Designing a Minibinder for a Cupin Domain-Containing Protein

The surface covered by the binder is a stretch of beta strands and the loops around them, on a cupin domain-containing protein from Pseudomonadota. It combines hydrophobic side chains with histidines and charged groups. The binder is a helical protein of 63 residues. All structures and effects on binding described here come from computation, not experiment.

Target sequence: MALQHAQSGEIIRPLSAEPQAELRSQALVSTPSLEIMRLVLKAGHVVPSHAVAGPITIHCLQGVIEVQAEGRWQRLHNNELMYLAENAEHALQVIADTVTLVTIQRLPRGF

Starting binder: SEEDEEDFQDFLRPMAYLHPGKEREFRIVWERGLSEEQAKKYFTPSMLDDYLVFMEFLRRKNQ

Predicted complex (target, then binder):
Amino acid sequence: MALQHAQSGEIIRPLSAEPQAELRSQALVSTPSLEIMRLVLKAGHVVPSHAVAGPITIHCLQGVIEVQAEGRWQRLHNNELMYLAENAEHALQVIADTVTLVTIQRLPRGF
Amino acid sequence: SEEDEEDFQDFLRPMAYLHPGKEREFRIVWERGLSEEQAKKYFTPSMLDDYLVFMEFLRRKNQ
Repeated sequence: MALQHAQSGEIIRPLSAEPQAELRSQALVSTPSLEIMRLVLKAGHVVPSHAVAGPITIHCLQGVIEVQAEGRWQRLHNNELMYLAENAEHALQVIADTVTLVTIQRLPRGF
Repeated sequence: SEEDEEDFQDFLRPMAYLHPGKEREFRIVWERGLSEEQAKKYFTPSMLDDYLVFMEFLRRKNQ
């Protein structure tokens, strides 16, 4: 089995590449209730303002990103993280090449 | 292949976050097997860069 998704209880090493591969953006865990994805982005990358239907964390593992939320831009450096409530509008801008984890709690759908 | 489609799904999840509203474009390029030059008609430069990294991963995996 490829190491695309960690099984329950397995260790994820988000800063380590697969043999014969560069680090890349990919889902690391994807279940009906939880998404963990690694983003690998170069300085200058911009993500326009948007919202996610569940609460999220944005965790800078390496590099520097800025997050716009609640009307202001704030920098995340190595190993800093920001929590955002469900439906919180936010934008990103990459200041220095980054490896960042985004964790999304998927909320049960209405109806 | 089914394994390639699973890899594409894992690639697509961060793309939905990084390139909001662009899932359709990634699907078109992937499902039609478009060349890099053809894909430029659907992708911004940053979308293309991300897709080419993914396609190189698949190429190496499938050797």

At the start, the binder's first helix makes most of the contacts. Its Y17 and L18 lie against a hydrophobic patch that includes target M37, L39 and L41, while D10 and R13 meet polar groups. Binder P20, in the following loop, rests on target H50, and F57, in the fourth helix, on target R24. Each candidate is built from the baseline, the best design so far, and compared with it.

1. What happens when L18F in the first helix joins F57A and R60A in the fourth? Prediction: the candidate binds far worse. In the baseline, binder L18 sits against target L39 and L41, F57 covers target R24, and R60 only grazes target Q20. The candidate has no reliable placement, so crowding at position 18 cannot be told apart from lost surface in the fourth helix.

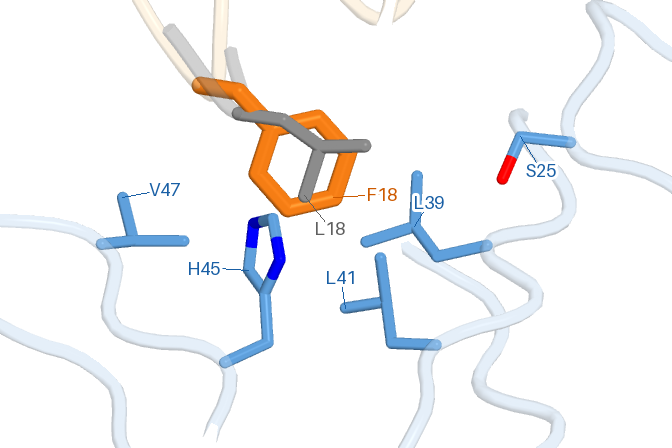
L18F is shown near target S25, L39, L41, H45 and V47, with the old side chain gray, the new one orange and target residues blue. These views use one predicted model apiece and draw its polar contacts as dashes; the discussion ignores those that don't recur across predictions.

2. How does the first helix take D7I, Y17F and L18F? Prediction: binding is worse, and the starting design stays. Binder D7 hydrogen-bonds to target Q4, and Y17 to target H90. Neither replacement has the polar group needed, which may matter, but the candidate's position is too uncertain to show new contacts.

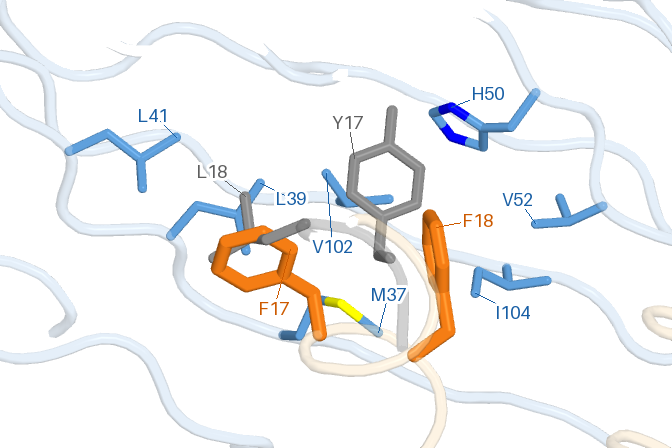
Y17F and L18F are shown among target M37, L39, L41, H50 and V52.

3. What does V53L, in the fourth helix, do alone? Prediction: this candidate binds better and becomes the baseline. The binder's valine brushes target R24, whereas the longer leucine brushes E22, and a backbone hydrogen bond between binder D10 and target A27 disappears. These contacts hardly explain the gain. Leucine generally suits a helix better than valine, so steadier structure is one possibility.

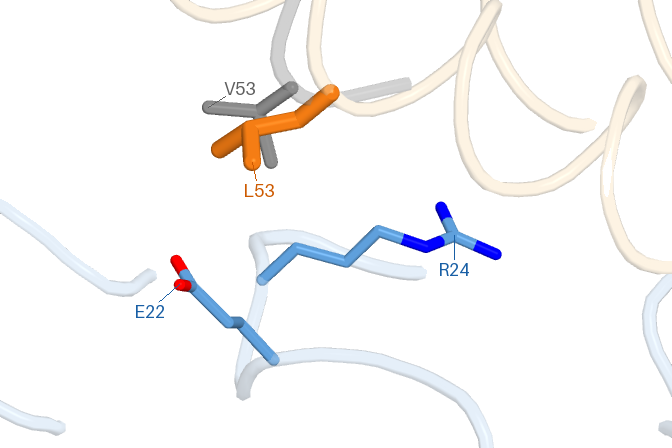
V53L is shown beside target E22 and R24.

4. What follows from D7E, L18F and F57Y together? Prediction: much worse binding. Binder position 7 goes from skimming target M1 to lying against L3. Binder F18 keeps target L39 and L41 and adds S25, while Y57 stays on target R24. Nothing here accounts for the drop, a reminder that added contact need not mean a better fit.

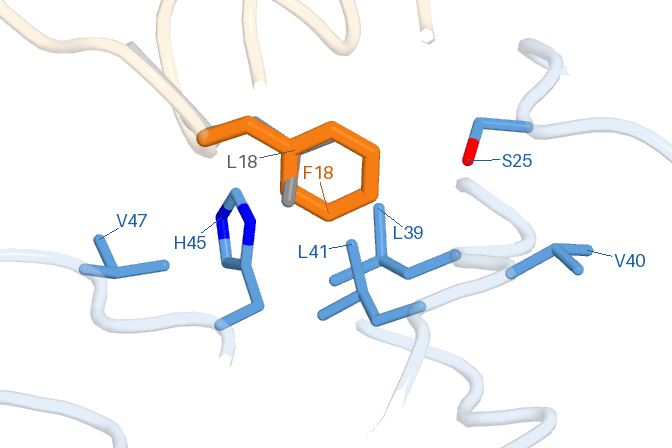
L18F is shown with target S25, L39, L41, H45 and V47.

5. Where do D10V and Y17E in the first helix, with S46H in the fourth, leave the design? Prediction: it binds far worse. No dependable arrangement emerges. Valine cannot repeat binder D10's hydrogen bond to target H5, and glutamate would put a charge where Y17 meets the target's hydrophobic M37, L39, V52, L92 and V102. Either could be costly. Binder S46 has only a glancing contact with target H45.

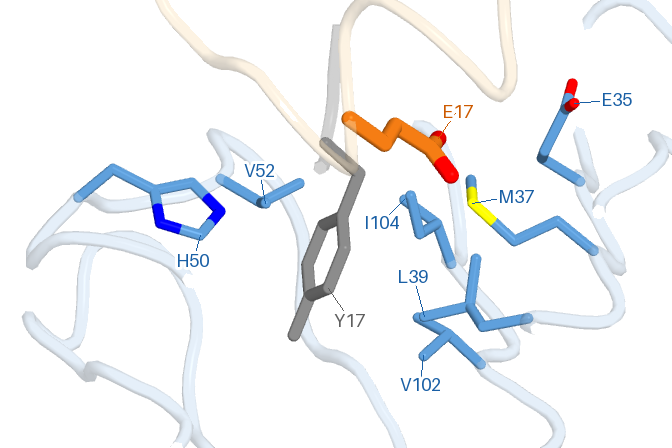
Y17E, laid onto the earlier design's pose, is shown near target M37, L39, H50, V52 and V102.

6. What is the effect of the neighboring first-helix swaps P14M and M15Q? Prediction: the pair makes binding much worse. Binder P14 fits against target S25 and Q26, and M15 just reaches S25. A long, flexible methionine may not fit where the compact proline does, although the candidate's uncertain placement leaves this untested.

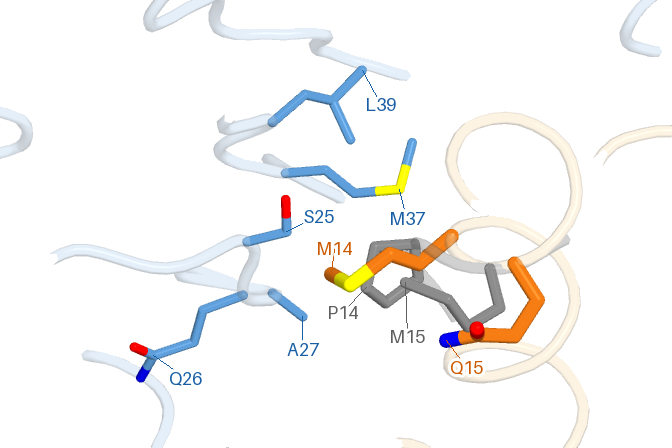
P14M and M15Q are shown near target S25, Q26, A27, M37 and L39.

7. How do D7E and L18F fare alongside L53V? Prediction: far worse than the baseline. This undoes the favorable swap at binder position 53, near target E22, and again enlarges the residue facing target L39 and L41. With no trustworthy complex, the share of each swap is unknown.

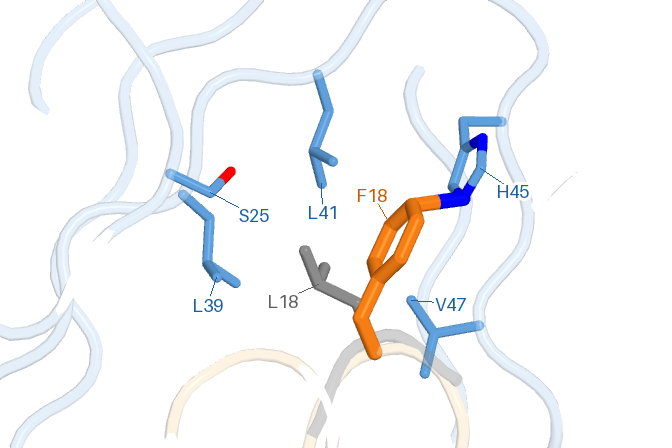
L18F is shown near target S25, L39, L41 and V47.

8. What if L18F is paired with F57L? Prediction: the candidate binds worse. The binder settles in a different orientation. Its position 18 leaves target L39 and L41 for M37, V52 and I104, and position 57 leaves target R24 for E89. Exchanging the ring and the branched side chain keeps both positions hydrophobic, but the shift suggests that shape matters too.

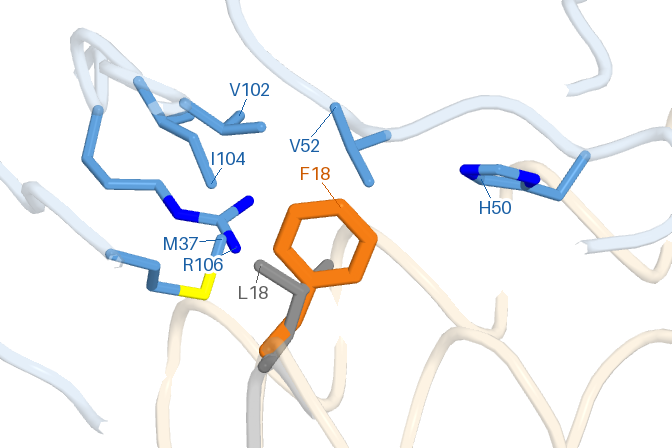
L18F is shown near target M37, V52 and I104, with the old binder laid onto the new pose.

9. What comes of E6D, D10Q and L18F, all in the first helix? Prediction: a large change for the worse. Binder E6 has no lasting contact in the baseline, so suspicion falls more on D10, which bonds to target H5, and on L18 in the hydrophobic patch. The model cannot place the candidate firmly enough to say more.

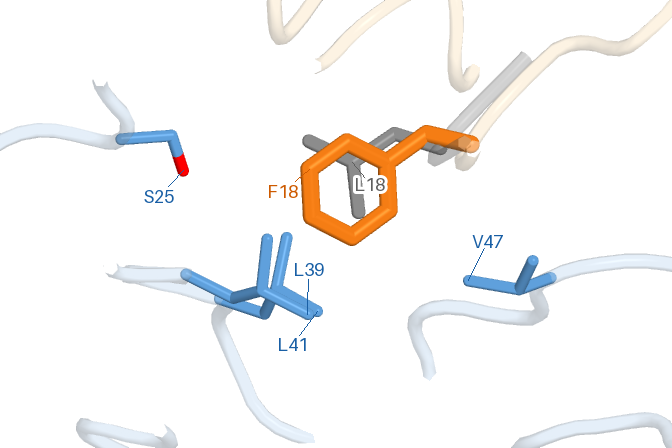
L18F is shown beside target S25, L39, L41 and V47.

10. How does D10V combine with the loop swap P20N? Prediction: this design binds far worse. Valine removes the group that hydrogen-bonds to target H5, and asparagine replaces the rigid ring that rests on target P48 and H50. Both losses are plausible causes, though the new contacts are unresolved.

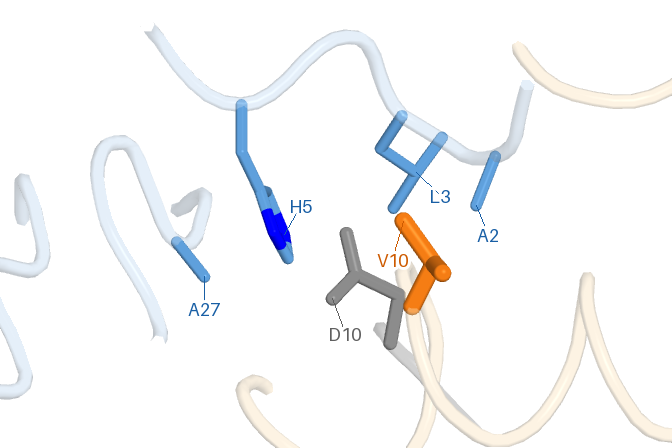
D10V, laid onto the earlier design's pose, is shown near target A2, L3, H5 and A27.

11. What does F57Q do by itself in the fourth helix? Prediction: binding becomes worse. Binder Q57 still lies against target R24 and adds a hydrogen bond to it, and binder L53 now presses on R24 too. An aromatic face can pair well with arginine, and an exposed hydrogen bond, competing with water, may not make up for losing it.

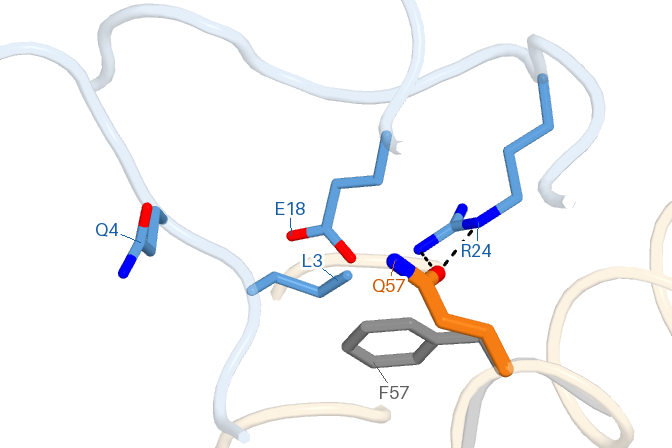
F57Q is shown with target L3, Q4, E18 and R24.

12. What results from two loop swaps, H19Y and F43L? Prediction: better binding, so both enter the baseline. Binder H19 only grazes target H45, whereas Y19 settles against it. Binder D10 regains its backbone bond to target A27, and P14 reaches target M37. The larger ring at 19 is a plausible contributor, but position 43, away from the target before and after, could act through the fold.

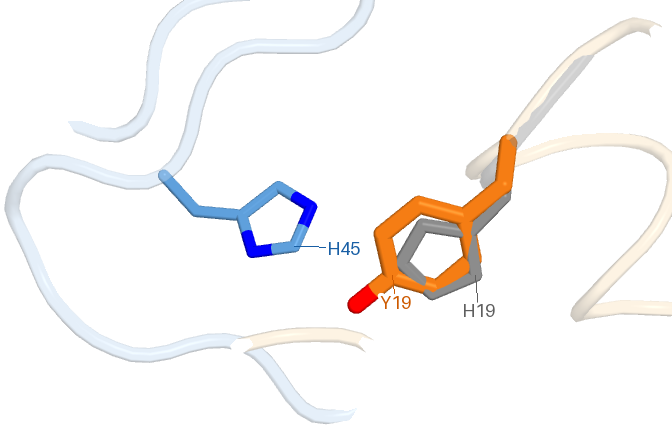
H19Y is shown next to target H45.

13. What about S35D, in another binder loop? Prediction: binding is about the same, and the swap is not kept. Neither serine nor aspartate holds a contact with the target, so the added charge probably just faces water.

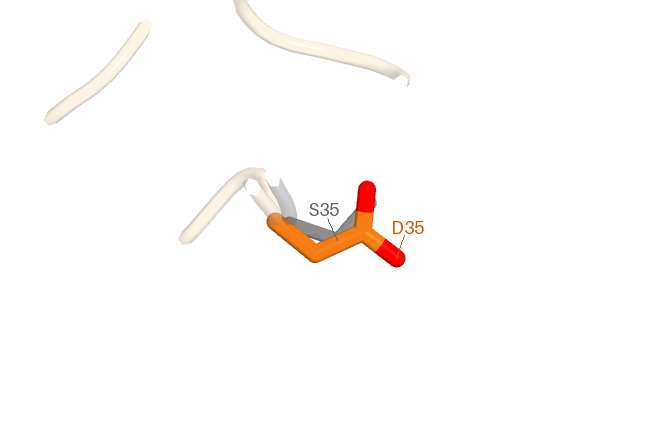
S35D is shown with no target residue close enough to draw.

14. How does Q9L in the first helix work with E23I and R27I in the second? Prediction: the candidate binds better, and all three carry forward. None of these positions holds a contact with the target before or after, and the recent gains at target A27 and M37 vanish. The interface therefore offers no explanation. The hydrophobic replacements may help the binder's own helices fit together.

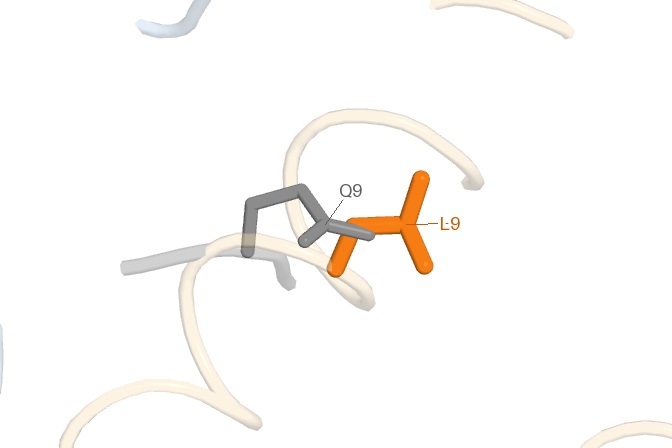
Q9L is shown with no target residue within drawing range.

15. What does the single loop swap P20A bring? Prediction: much worse binding. Binder P20 nestles against target P48 and H50, while alanine keeps neither contact, and renewed contact between binder D10 and target A27 does not compensate. Proline probably supplies both a fitting surface and a stiff loop, consistent with the outcome of the candidate carrying P20N.

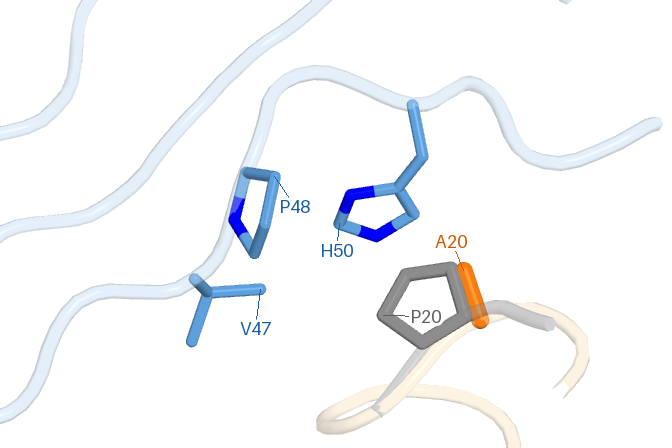
P20A is shown near target V47, P48 and H50.

16. How does P14L alone affect the first helix? Prediction: it makes the design bind far worse. Leucine keeps target S25 and Q26 and adds M37, and binder P20 reaches target V47. However, binder R13 loses its hydrogen bond to target S30 and its salt bridge to E35. The bulkier residue seems to displace its neighbor, which could also apply to P14M.

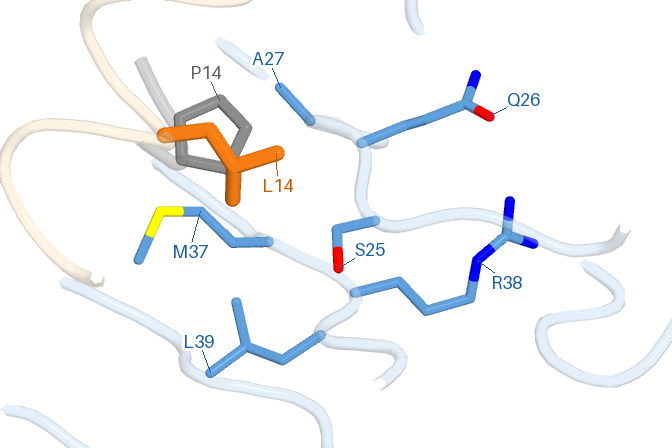
P14L is shown among target S25, Q26, A27, M37 and L39.

17. What happens with D10N and R13K in the first helix and S46M in the fourth? Prediction: worse binding, leaving the baseline unchanged. Binder N10 keeps a hydrogen bond to target H5 and adds one to the backbone of A27, while M46 lies against target H45. Binder K13 still bonds to target S30 but lacks arginine's salt bridge to E35. That loss may outweigh the gains, including relief from the like charge of target R106.

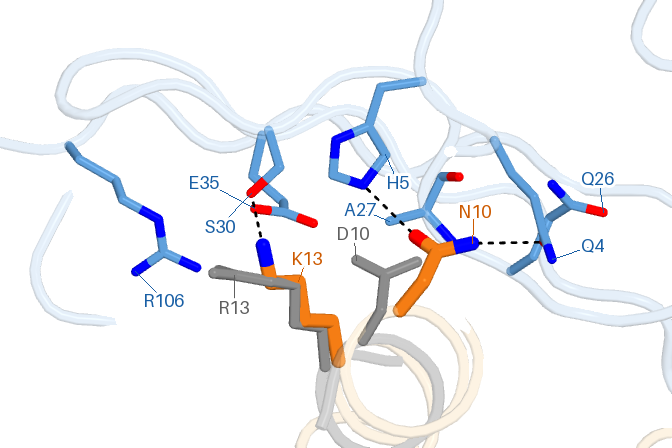
R13K and D10N are shown with target H5, A27, S30, E35 and R106.

18. Where do the first-helix swaps D7F and L18W lead? Prediction: to far worse binding. Binder position 7 goes from brushing target A2 and Q4 to covering A2 and L3. Binder W18 extends beyond target L39 and L41 to H45, V47, L92 and V94. Meanwhile binder R13, Y19 and P20 lose their close fit with target S30, H45 and P48, respectively. The large rings may gain surface at their neighbors' expense.

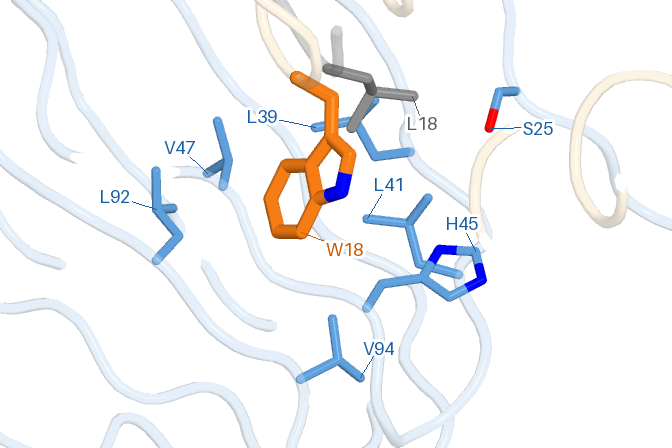
W18, from the swap L18W, is shown among target L39, L41, H45, V47, L92 and V94.

19. How do R13Q, Y17W and L18E perform together in the first helix? Prediction: the candidate binds much worse. Binder Q13 touches target E35 but has no salt bridge and no bond to S30. Binder W17 stays in the hydrophobic patch but loses target V52 and the hydrogen bond to H90. Binder E18 bonds to target S25, yet gives up L39 and brings a charge against L41. Any of these could contribute.

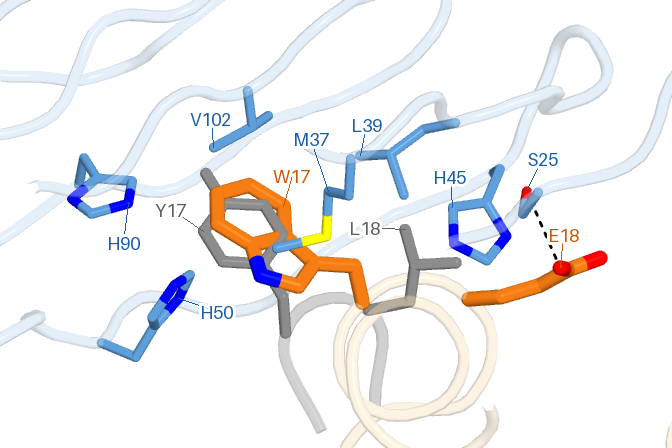
Y17W and L18E are shown with target S25, M37, L39, H50 and H90.

The best design is candidate 14, which carries Q9L, H19Y, E23I, R27I, F43L and V53L. It is predicted to bind far better than the start, with a confidently modelled interface.

Final binder: SEEDEEDFLDFLRPMAYLYPGKIREFIIVWERGLSEEQAKKYLTPSMLDDYLLFMEFLRRKNQ

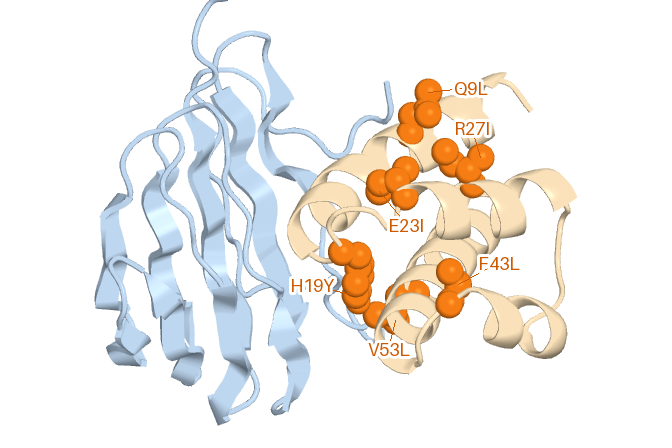
The final complex shows the target in pale blue, the binder in pale orange and side chains that differ from the start as orange spheres.

For this target, the predictions favor preserving the first helix's contact face. Binder Y17 offers a ring to the patch around target M37 and L39 and a hydroxyl to H90, while L18 offers a medium-sized hydrophobic side chain to target L39 and L41. Binder D10 supplies a hydrogen bond to target H5, and R13 a long, positive side chain for target S30 and E35. These preferences rest on combined swaps, so they are tentative.

Single swaps give firmer support to proline at binder position 14, against target S25 and Q26, and at 20, against target P48 and H50. They also favor phenylalanine over glutamine at 57 and leucine over valine at 53, both on target R24 in the final model. Tyrosine at 19, against target H45, and the retained swaps outside the interface are favored only as groups.

The predictions argue against replacing either of those prolines, giving up the salt bridge to target E35, putting charge into the hydrophobic patch, or placing a large ring at binder position 18. They favor added contact only when the existing fit survives.